Client: The target is a TriTu family immunity protein from Micromonospora.

Target sequence: MSAELLKSFSYWVEEARPELVKEGFTVDVSVSPPGRPKPSIGVYLQLGERGSFLTLWESGECQLSTVDYASGSDPVESFCQVGSGDDLKRLLGLALSWSRGSPT

Starting minibinder: MLIFIRESKDRLQAIIINDDQRVIAFLNIDKEKKKITVRRITKDPTEEEVDEIKKIIKEIAKELGIDLNESIELKIQ

In silico complex, binder last:
Amino acid sequence: MSAELLKSFSYWVEEARPELVKEGFTVDVSVSPPGRPKPSIGVYLQLGERGSFLTLWESGECQLSTVDYASGSDPVESFCQVGSGDDLKRLLGLALSWSRGSPT
Amino acid sequence: MLIFIRESKDRLQAIIINDDQRVIAFLNIDKEKKKITVRRITKDPTEEEVDEIKKIIKEIAKELGIDLNESIELKIQ
């Protein structure tokens, strides 16, 4: 059960938010309604022409979608199973790197 | 249903996210040509999801003064 991982995800995003906003990121956190069979937290991150949406479900499933608004190409989707906070920090780092202009 | 919009002088682009927090569509709107393209659905959408996407498109078109008799395409990757 990844309820602790959901809490950690929220915590790390909130820890990073002030510096990300200073950098110019849009940071939007969404939480699934209470009582859903598969609770989740989603984080939207955008800097300039690059956005991403990272979703973690209580099951440990994770989805990262990246969008290049400048090119108009279809979003790129990745799916994985995460088991640790280090996995989540790595995925969050990928989303941030995407917005900062890194290749993916 | 969540929508994250990037708007510029010439274009409005959006990603559409369902209540399970999955990305289901990407909209690209050319304001000068008044043309709406739905570029992608990230998995087989349910009938309800298609109806909601259509509602969003209708609302945006109304705001932008776009005639929906122009081509609207749903593309599956």

Consultant: All structures and binding outcomes here come from a prediction model rather than from measurement.

Client: The first candidate is Gln77→Asp, at the binder's tail, where the glutamine hydrogen-bonds to target Asp74. What happens?

Consultant: Predicted affinity holds steady. The bond gives way to two neighboring negative charges, apparently at little cost, so the mutation is not kept.

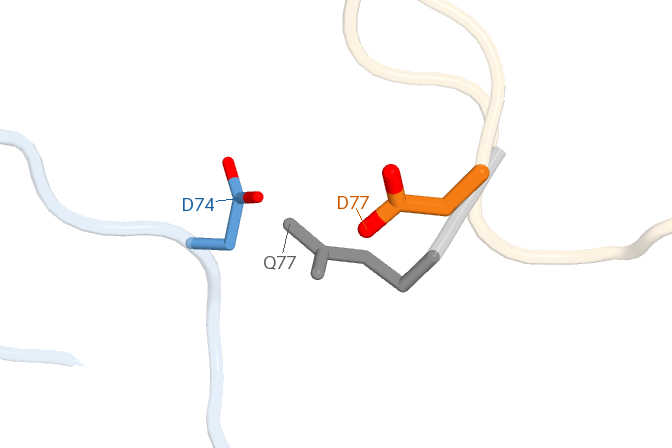
Gln77→Asp beside target Asp74, with the old side chain gray, the new one orange and target residues blue. Only one of the repeated predictions is pictured each time, with dashes for its possible hydrogen bonds; the discussion ignores those that don't recur across predictions.

Client: What about Asp20→Tyr with Arg22→Asn, in a binder loop? Asp20 has a salt bridge to target Arg36 and a backbone bond to Trp57. Arg22 rests against that tryptophan, near the target's positive Lys38.

Consultant: The pair is predicted to impair binding. Tyr20 leans on and hydrogen-bonds to target Arg36, Asn22 bonds to target Gln63, and binder Asp19 takes over the salt bridge. Losing both Trp57 contacts may outweigh these gains, though neither mutation can be blamed alone.

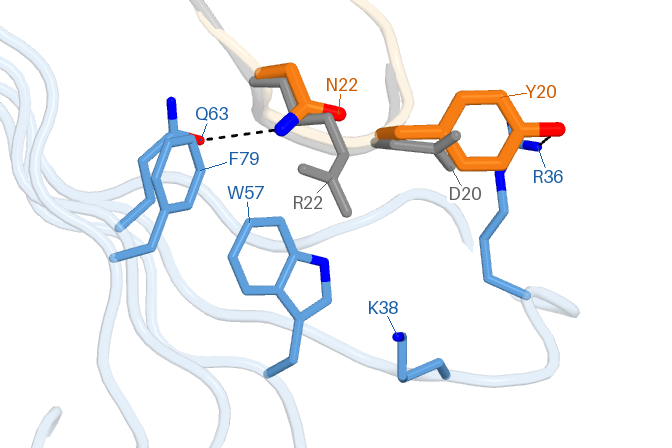
Asp20→Tyr and Arg22→Asn with target Arg36, Lys38, Trp57 and Gln63.

Client: And Leu2→Ala? This leucine, in the binder's first strand, only grazes target Ser30.

Consultant: The prediction is level with the starting design. Alanine grazes the same serine, suggesting that the extra bulk contributes little.

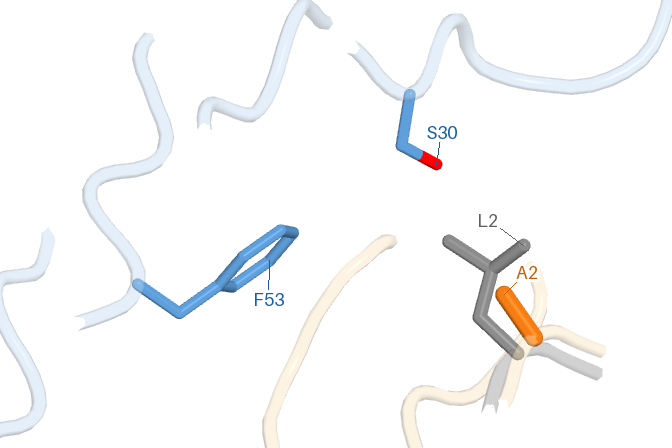
Leu2→Ala near target Ser30 and Phe53.

Client: How does Asp19→Gln fare? That loop residue just brushes target Arg36.

Consultant: No real change in affinity is expected. Glutamine settles against target Pro33, while binder Phe26 loses touch with target Tyr69. The starting design stays.

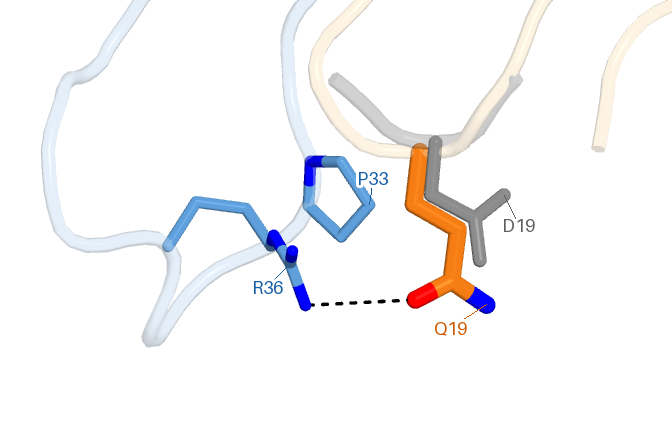
Asp19→Gln with target Pro33 and Arg36.

Client: Next is Arg6→Tyr, in the first strand. The arginine forms a salt bridge with target Glu49 and lies against Tyr69.

Consultant: Predicted affinity increases, making this the best design so far. Tyrosine hydrogen-bonds to target Glu49 and rests against both it and Tyr69. A broad, rigid ring probably fits these loops better than a flexible charged chain.

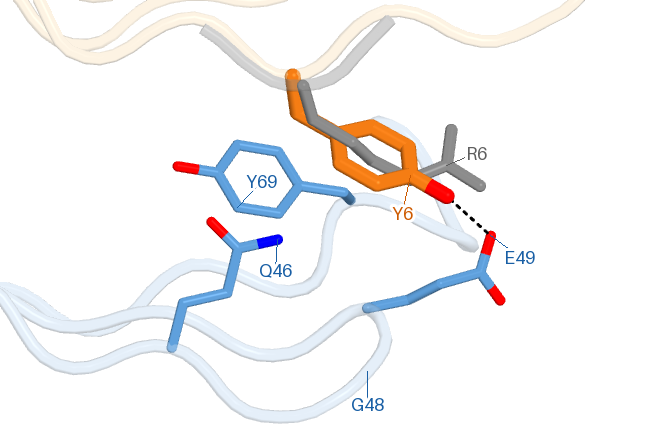
Arg6→Tyr with target Glu49 and Tyr69.

Client: From there, what about Tyr6→Asn with Arg22→Pro? That replaces the ring against target Glu49 and Tyr69, and the arginine against target Trp57.

Consultant: This candidate comes out behind in the prediction. Asn6 still touches target Tyr69 but bonds to Gln46 instead of Glu49, and Pro22 meets target Gln63. Binder Asp20 and Gln21 lose hydrogen bonds to target Trp57 and Ser30, respectively. The missing ring, a loop disturbed by proline, or both could be responsible. Tyr6 and Arg22 stay.

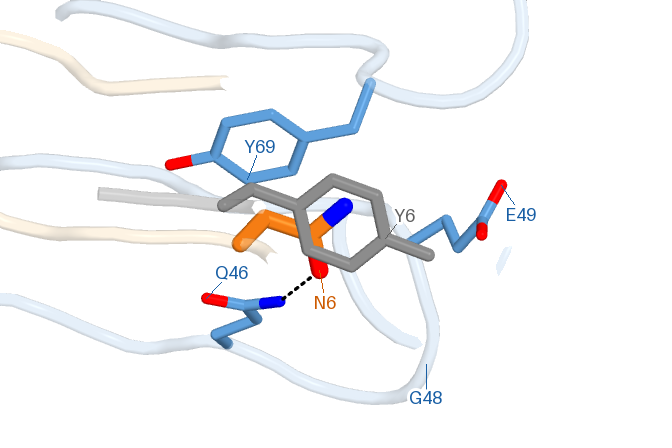
Tyr6→Asn with target Gln46, Glu49 and Tyr69.

Client: And Gln13→Ser, in the second strand? The glutamine lies along target Tyr69 and hydrogen-bonds to its backbone.

Consultant: By the score, it is a tie. Serine keeps the contact without the hydrogen bond, so that bond seems dispensable.

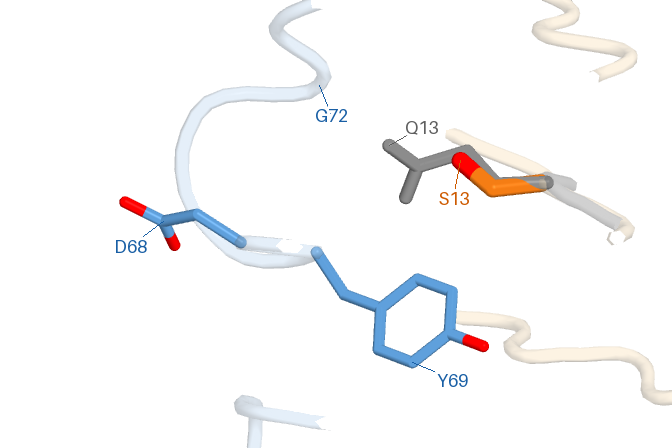
Gln13→Ser with target Asp68, Tyr69 and Gly72.

Client: What does Phe4→Tyr do? This first-strand ring sits against Asp28, Tyr44 and Phe53 on the target's sheet.

Consultant: It is expected to enhance affinity, and it joins Tyr6 in the best design so far. The ring keeps its neighbors, and the added hydroxyl bonds to target Asp28. Some nearby contacts shift too, but the likely benefit is a partner for that carboxylate without sacrificing aromatic packing.

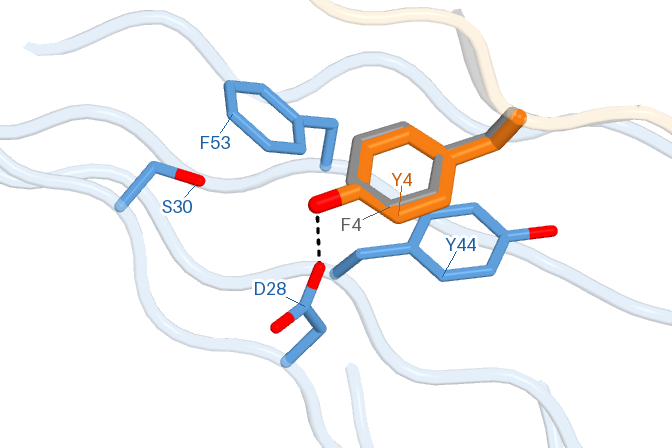
Phe4→Tyr with target Asp28, Tyr44 and Phe53.

Client: What about Gln77→Asp on this background, where the glutamine has no lasting hold on the target?

Consultant: Predicted binding is essentially unchanged. Aspartate finds no regular partner either, which suggests the tail matters little.

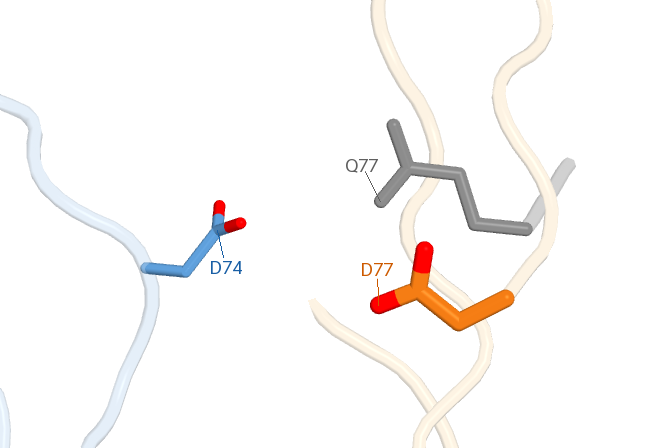
Gln77→Asp near target Asp74.

Client: Now consider Ile15→Leu with Asn28→Arg, in the second and third strands. Ile15 touches target Val67, and Asn28 hydrogen-bonds to the backbone of target Gly72.

Consultant: Together they are predicted to improve binding, and both enter the best design so far. Leu15 reaches target Tyr44 and Pro75 as well as Val67. Arg28 keeps the Gly72 bond and adds a salt bridge to target Asp74. Fuller hydrophobic packing and complementary charge are both plausible causes, and their shares cannot be separated.

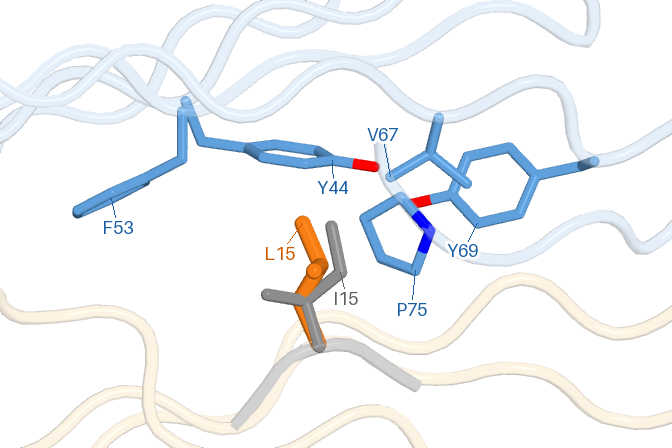
Ile15→Leu with target Tyr44, Val67 and Pro75.

Client: And Ser8→Thr, at a loop position with no persistent target contact?

Consultant: The prediction hardly moves. Threonine also stays clear of the target, so its added methyl has nothing there to grip.

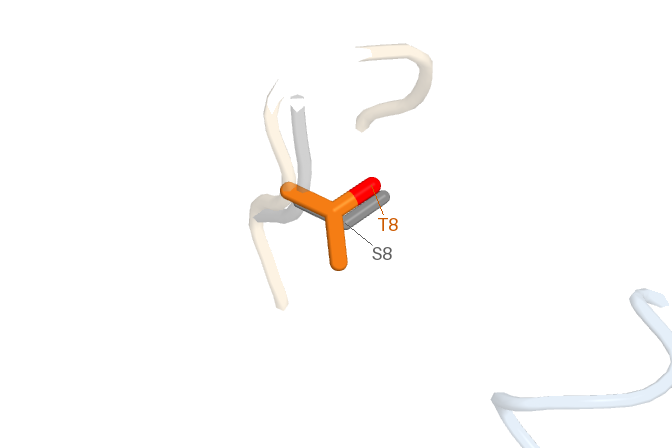
Ser8→Thr, with no target residue close enough to be drawn.

Client: How about Ile41→Met? This binder loop residue leans on target Glu77.

Consultant: Predicted affinity stays about the same. Methionine extends to target Pro75 too, and binder Arg22 is no longer close to target Lys38. Both sound helpful, but the contacts do not explain the lack of gain. Isoleucine stays.

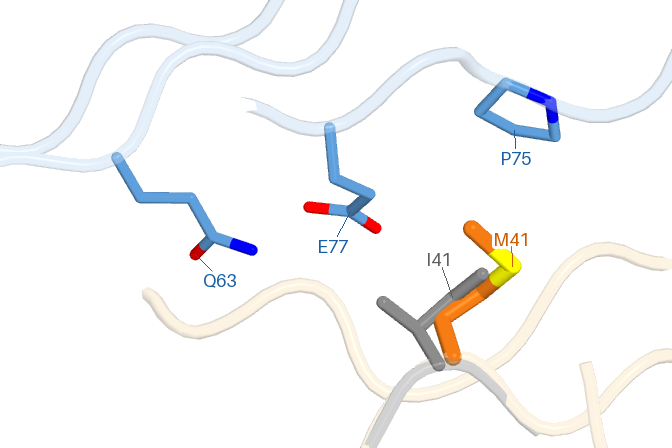
Ile41→Met with target Pro75 and Glu77.

Client: Suppose Ile41→Met, beside target Glu77, comes with Gln21→Leu. The loop glutamine nestles among target Ser30, Val31, Ser40, Ile41, Gly42, Phe53 and Thr55. It hydrogen-bonds to Ser30 and the Val31 backbone, and its own backbone bonds to Thr55.

Consultant: The candidate is neither superior nor inferior by the score. Leucine fills much the same site and keeps the backbone bond, but loses the side-chain bonds. Met41 again reaches target Pro75. Since methionine alone is neutral, filling this site may matter more than polarity.

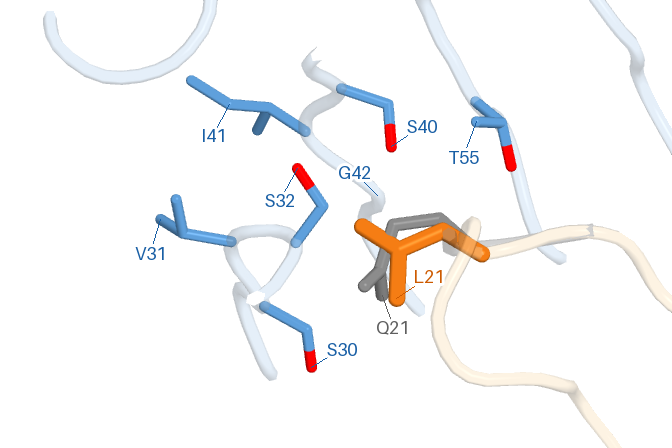
Gln21→Leu with target Ser30, Val31, Ser32, Ser40, Ile41 and Thr55.

Client: And Ile41→Met with Lys55→Glu? The isoleucine touches target Glu77, while the lysine, in the binder's helix, has no settled target contact.

Consultant: Again, expected affinity is about level. Met41 adds its contact with target Pro75, and Glu55 stays off the interface, where reversing a charge seems harmless.

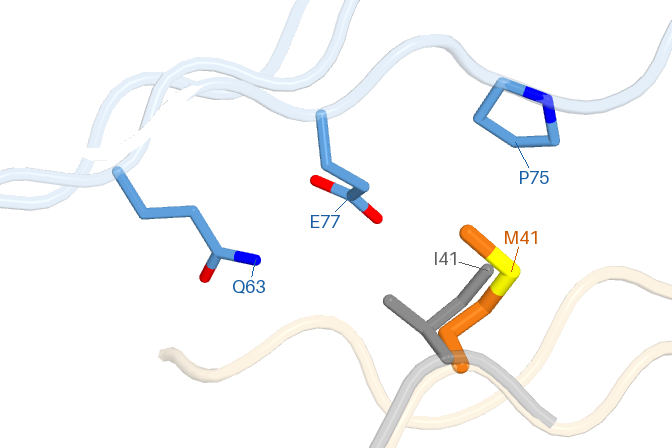
Ile41→Met with target Gln63, Pro75 and Glu77.

Client: What of Thr37→Lys, in the fourth strand? The threonine does not engage the target consistently.

Consultant: It makes no appreciable difference to predicted binding. Lysine finds no stable partner on the target, so the added charge probably goes unused.

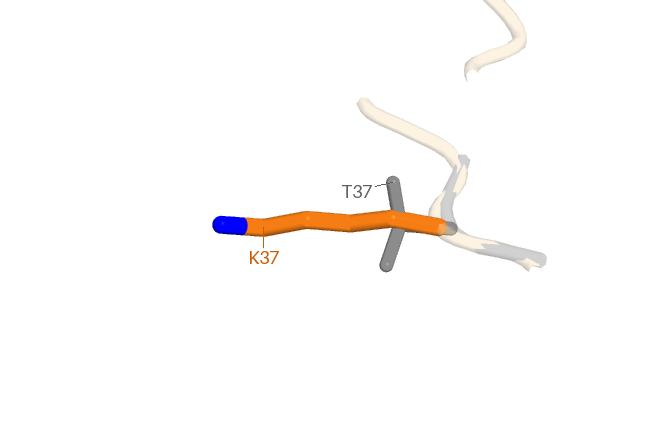
Thr37→Lys, with no target residue near enough to be shown.

Client: Next comes Asp20→Val with Arg28→Met. Asp20 pairs with target Arg36 and makes backbone bonds to Ser40 and Trp57. Arg28 pairs with target Asp74 and bonds to the Gly72 backbone.

Consultant: Predicted affinity decreases, so both charged residues stay. Val20 retains the backbone bonds but loses target Arg36, and Met28 merely touches target Gly72. Removing the salt bridges is the likely cause, though either mutation could account for most of the drop.

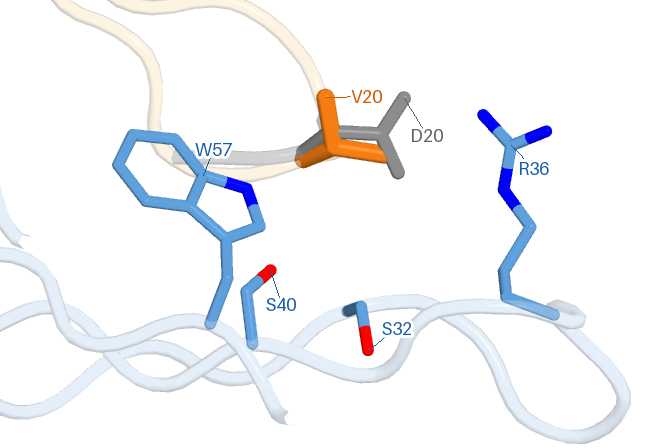
Asp20→Val with target Arg36, Ser40 and Trp57.

Client: What about Tyr6→Trp? The tyrosine rests against target Glu49 and Tyr69, and hydrogen-bonds to the glutamate.

Consultant: The two come out even in the prediction. Tryptophan covers the same residues without the hydrogen bond, suggesting that aromatic surface is what counts here. Tyrosine is retained.

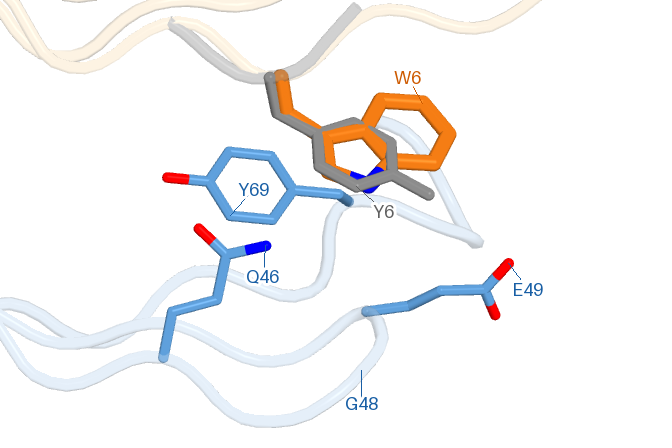
Tyr6→Trp with target Glu49 and Tyr69.

Client: And Val23→Leu with Ile41→Met? These binder loop residues touch target Phe53 and Glu77, respectively.

Consultant: Binding is predicted to be much the same. Leu23 trades target Phe53 for Pro75, which Met41 also reaches. One hydrophobic contact seems to substitute for another, and neither mutation is kept.

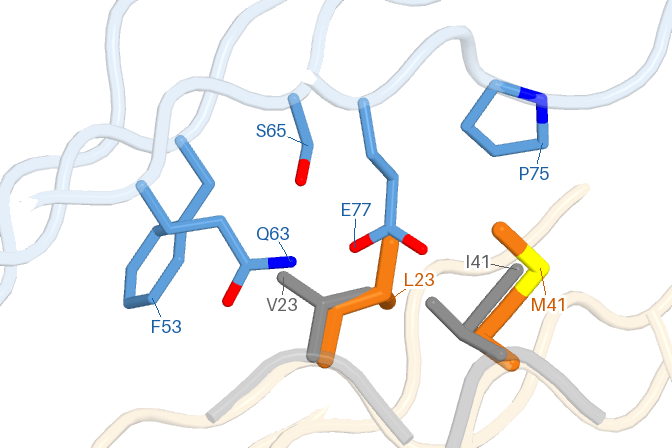
Val23→Leu and Ile41→Met with target Phe53, Pro75 and Glu77.

Client: How does Arg39→Gln fare? This fourth-strand arginine lies against target Asp74 and forms a salt bridge with it.

Consultant: Expected affinity barely shifts. Glutamine keeps the contact without the bridge, and binder Arg28 gains a bond to the backbone of target Ser73. With Arg28 already paired to Asp74, a second positive charge may be redundant.

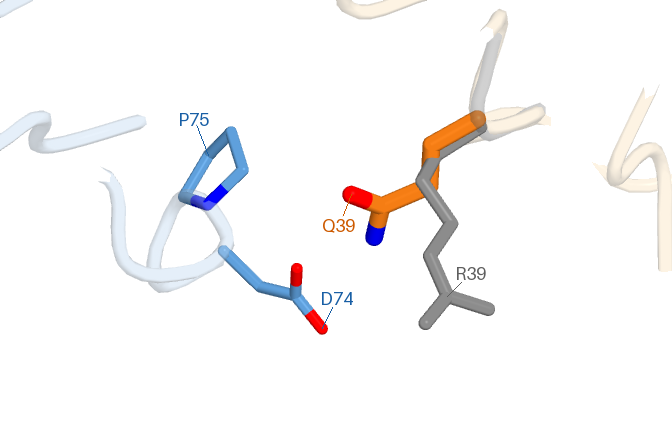
Arg39→Gln with target Asp74 and Pro75.

Client: Which design is best overall?

Consultant: The one carrying Phe4→Tyr, Arg6→Tyr, Ile15→Leu and Asn28→Arg. It is far superior to the start by the score, and its interface is predicted with confidence.

Final sequence: MLIYIYESKDRLQALIINDDQRVIAFLRIDKEKKKITVRRITKDPTEEEVDEIKKIIKEIAKELGIDLNESIELKIQ

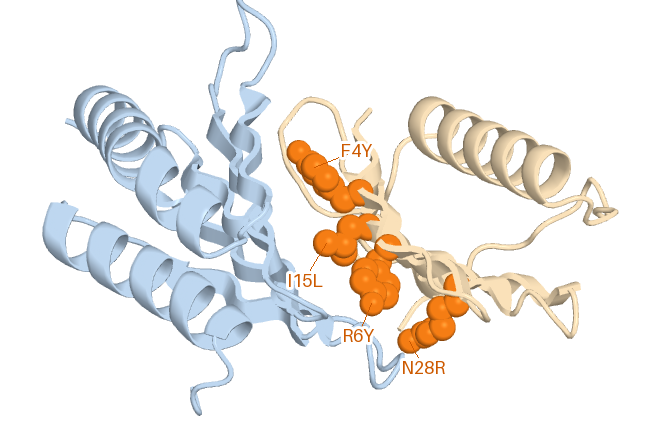
The final complex, target pale blue and binder pale orange, with side chains that differ from the start as orange spheres.

Client: So what does this target want from a binder?

Consultant: The predictions favor aromatic and hydrophobic cover for its sheet, with matching charges at the flanking loops. The clearest preferences are tyrosine at binder position 4, bonding to target Asp28, and tyrosine or tryptophan at position 6, against target Glu49 and Tyr69. Binder Leu15, Ile17, Val23 and Phe26 together cover target Tyr44, Phe53, Val67 and Pro75, while position 21 fills the site by target Ser30 and Thr55 with glutamine or, apparently, leucine.

They also favor binder Asp20 facing target Arg36, Arg22 against target Trp57, and Arg28 facing target Asp74, although the evidence for these, as for Leu15, comes from paired mutations. Avoid stripping the charges from positions 20 and 28 together, replacing Asp20 and Arg22 together, or combining a small residue at 6 with proline at 22. The substitutions tried at binder positions 2, 8, 13, 19, 37, 39, 41, 55 and 77 offer little predicted gain, even when they add a contact.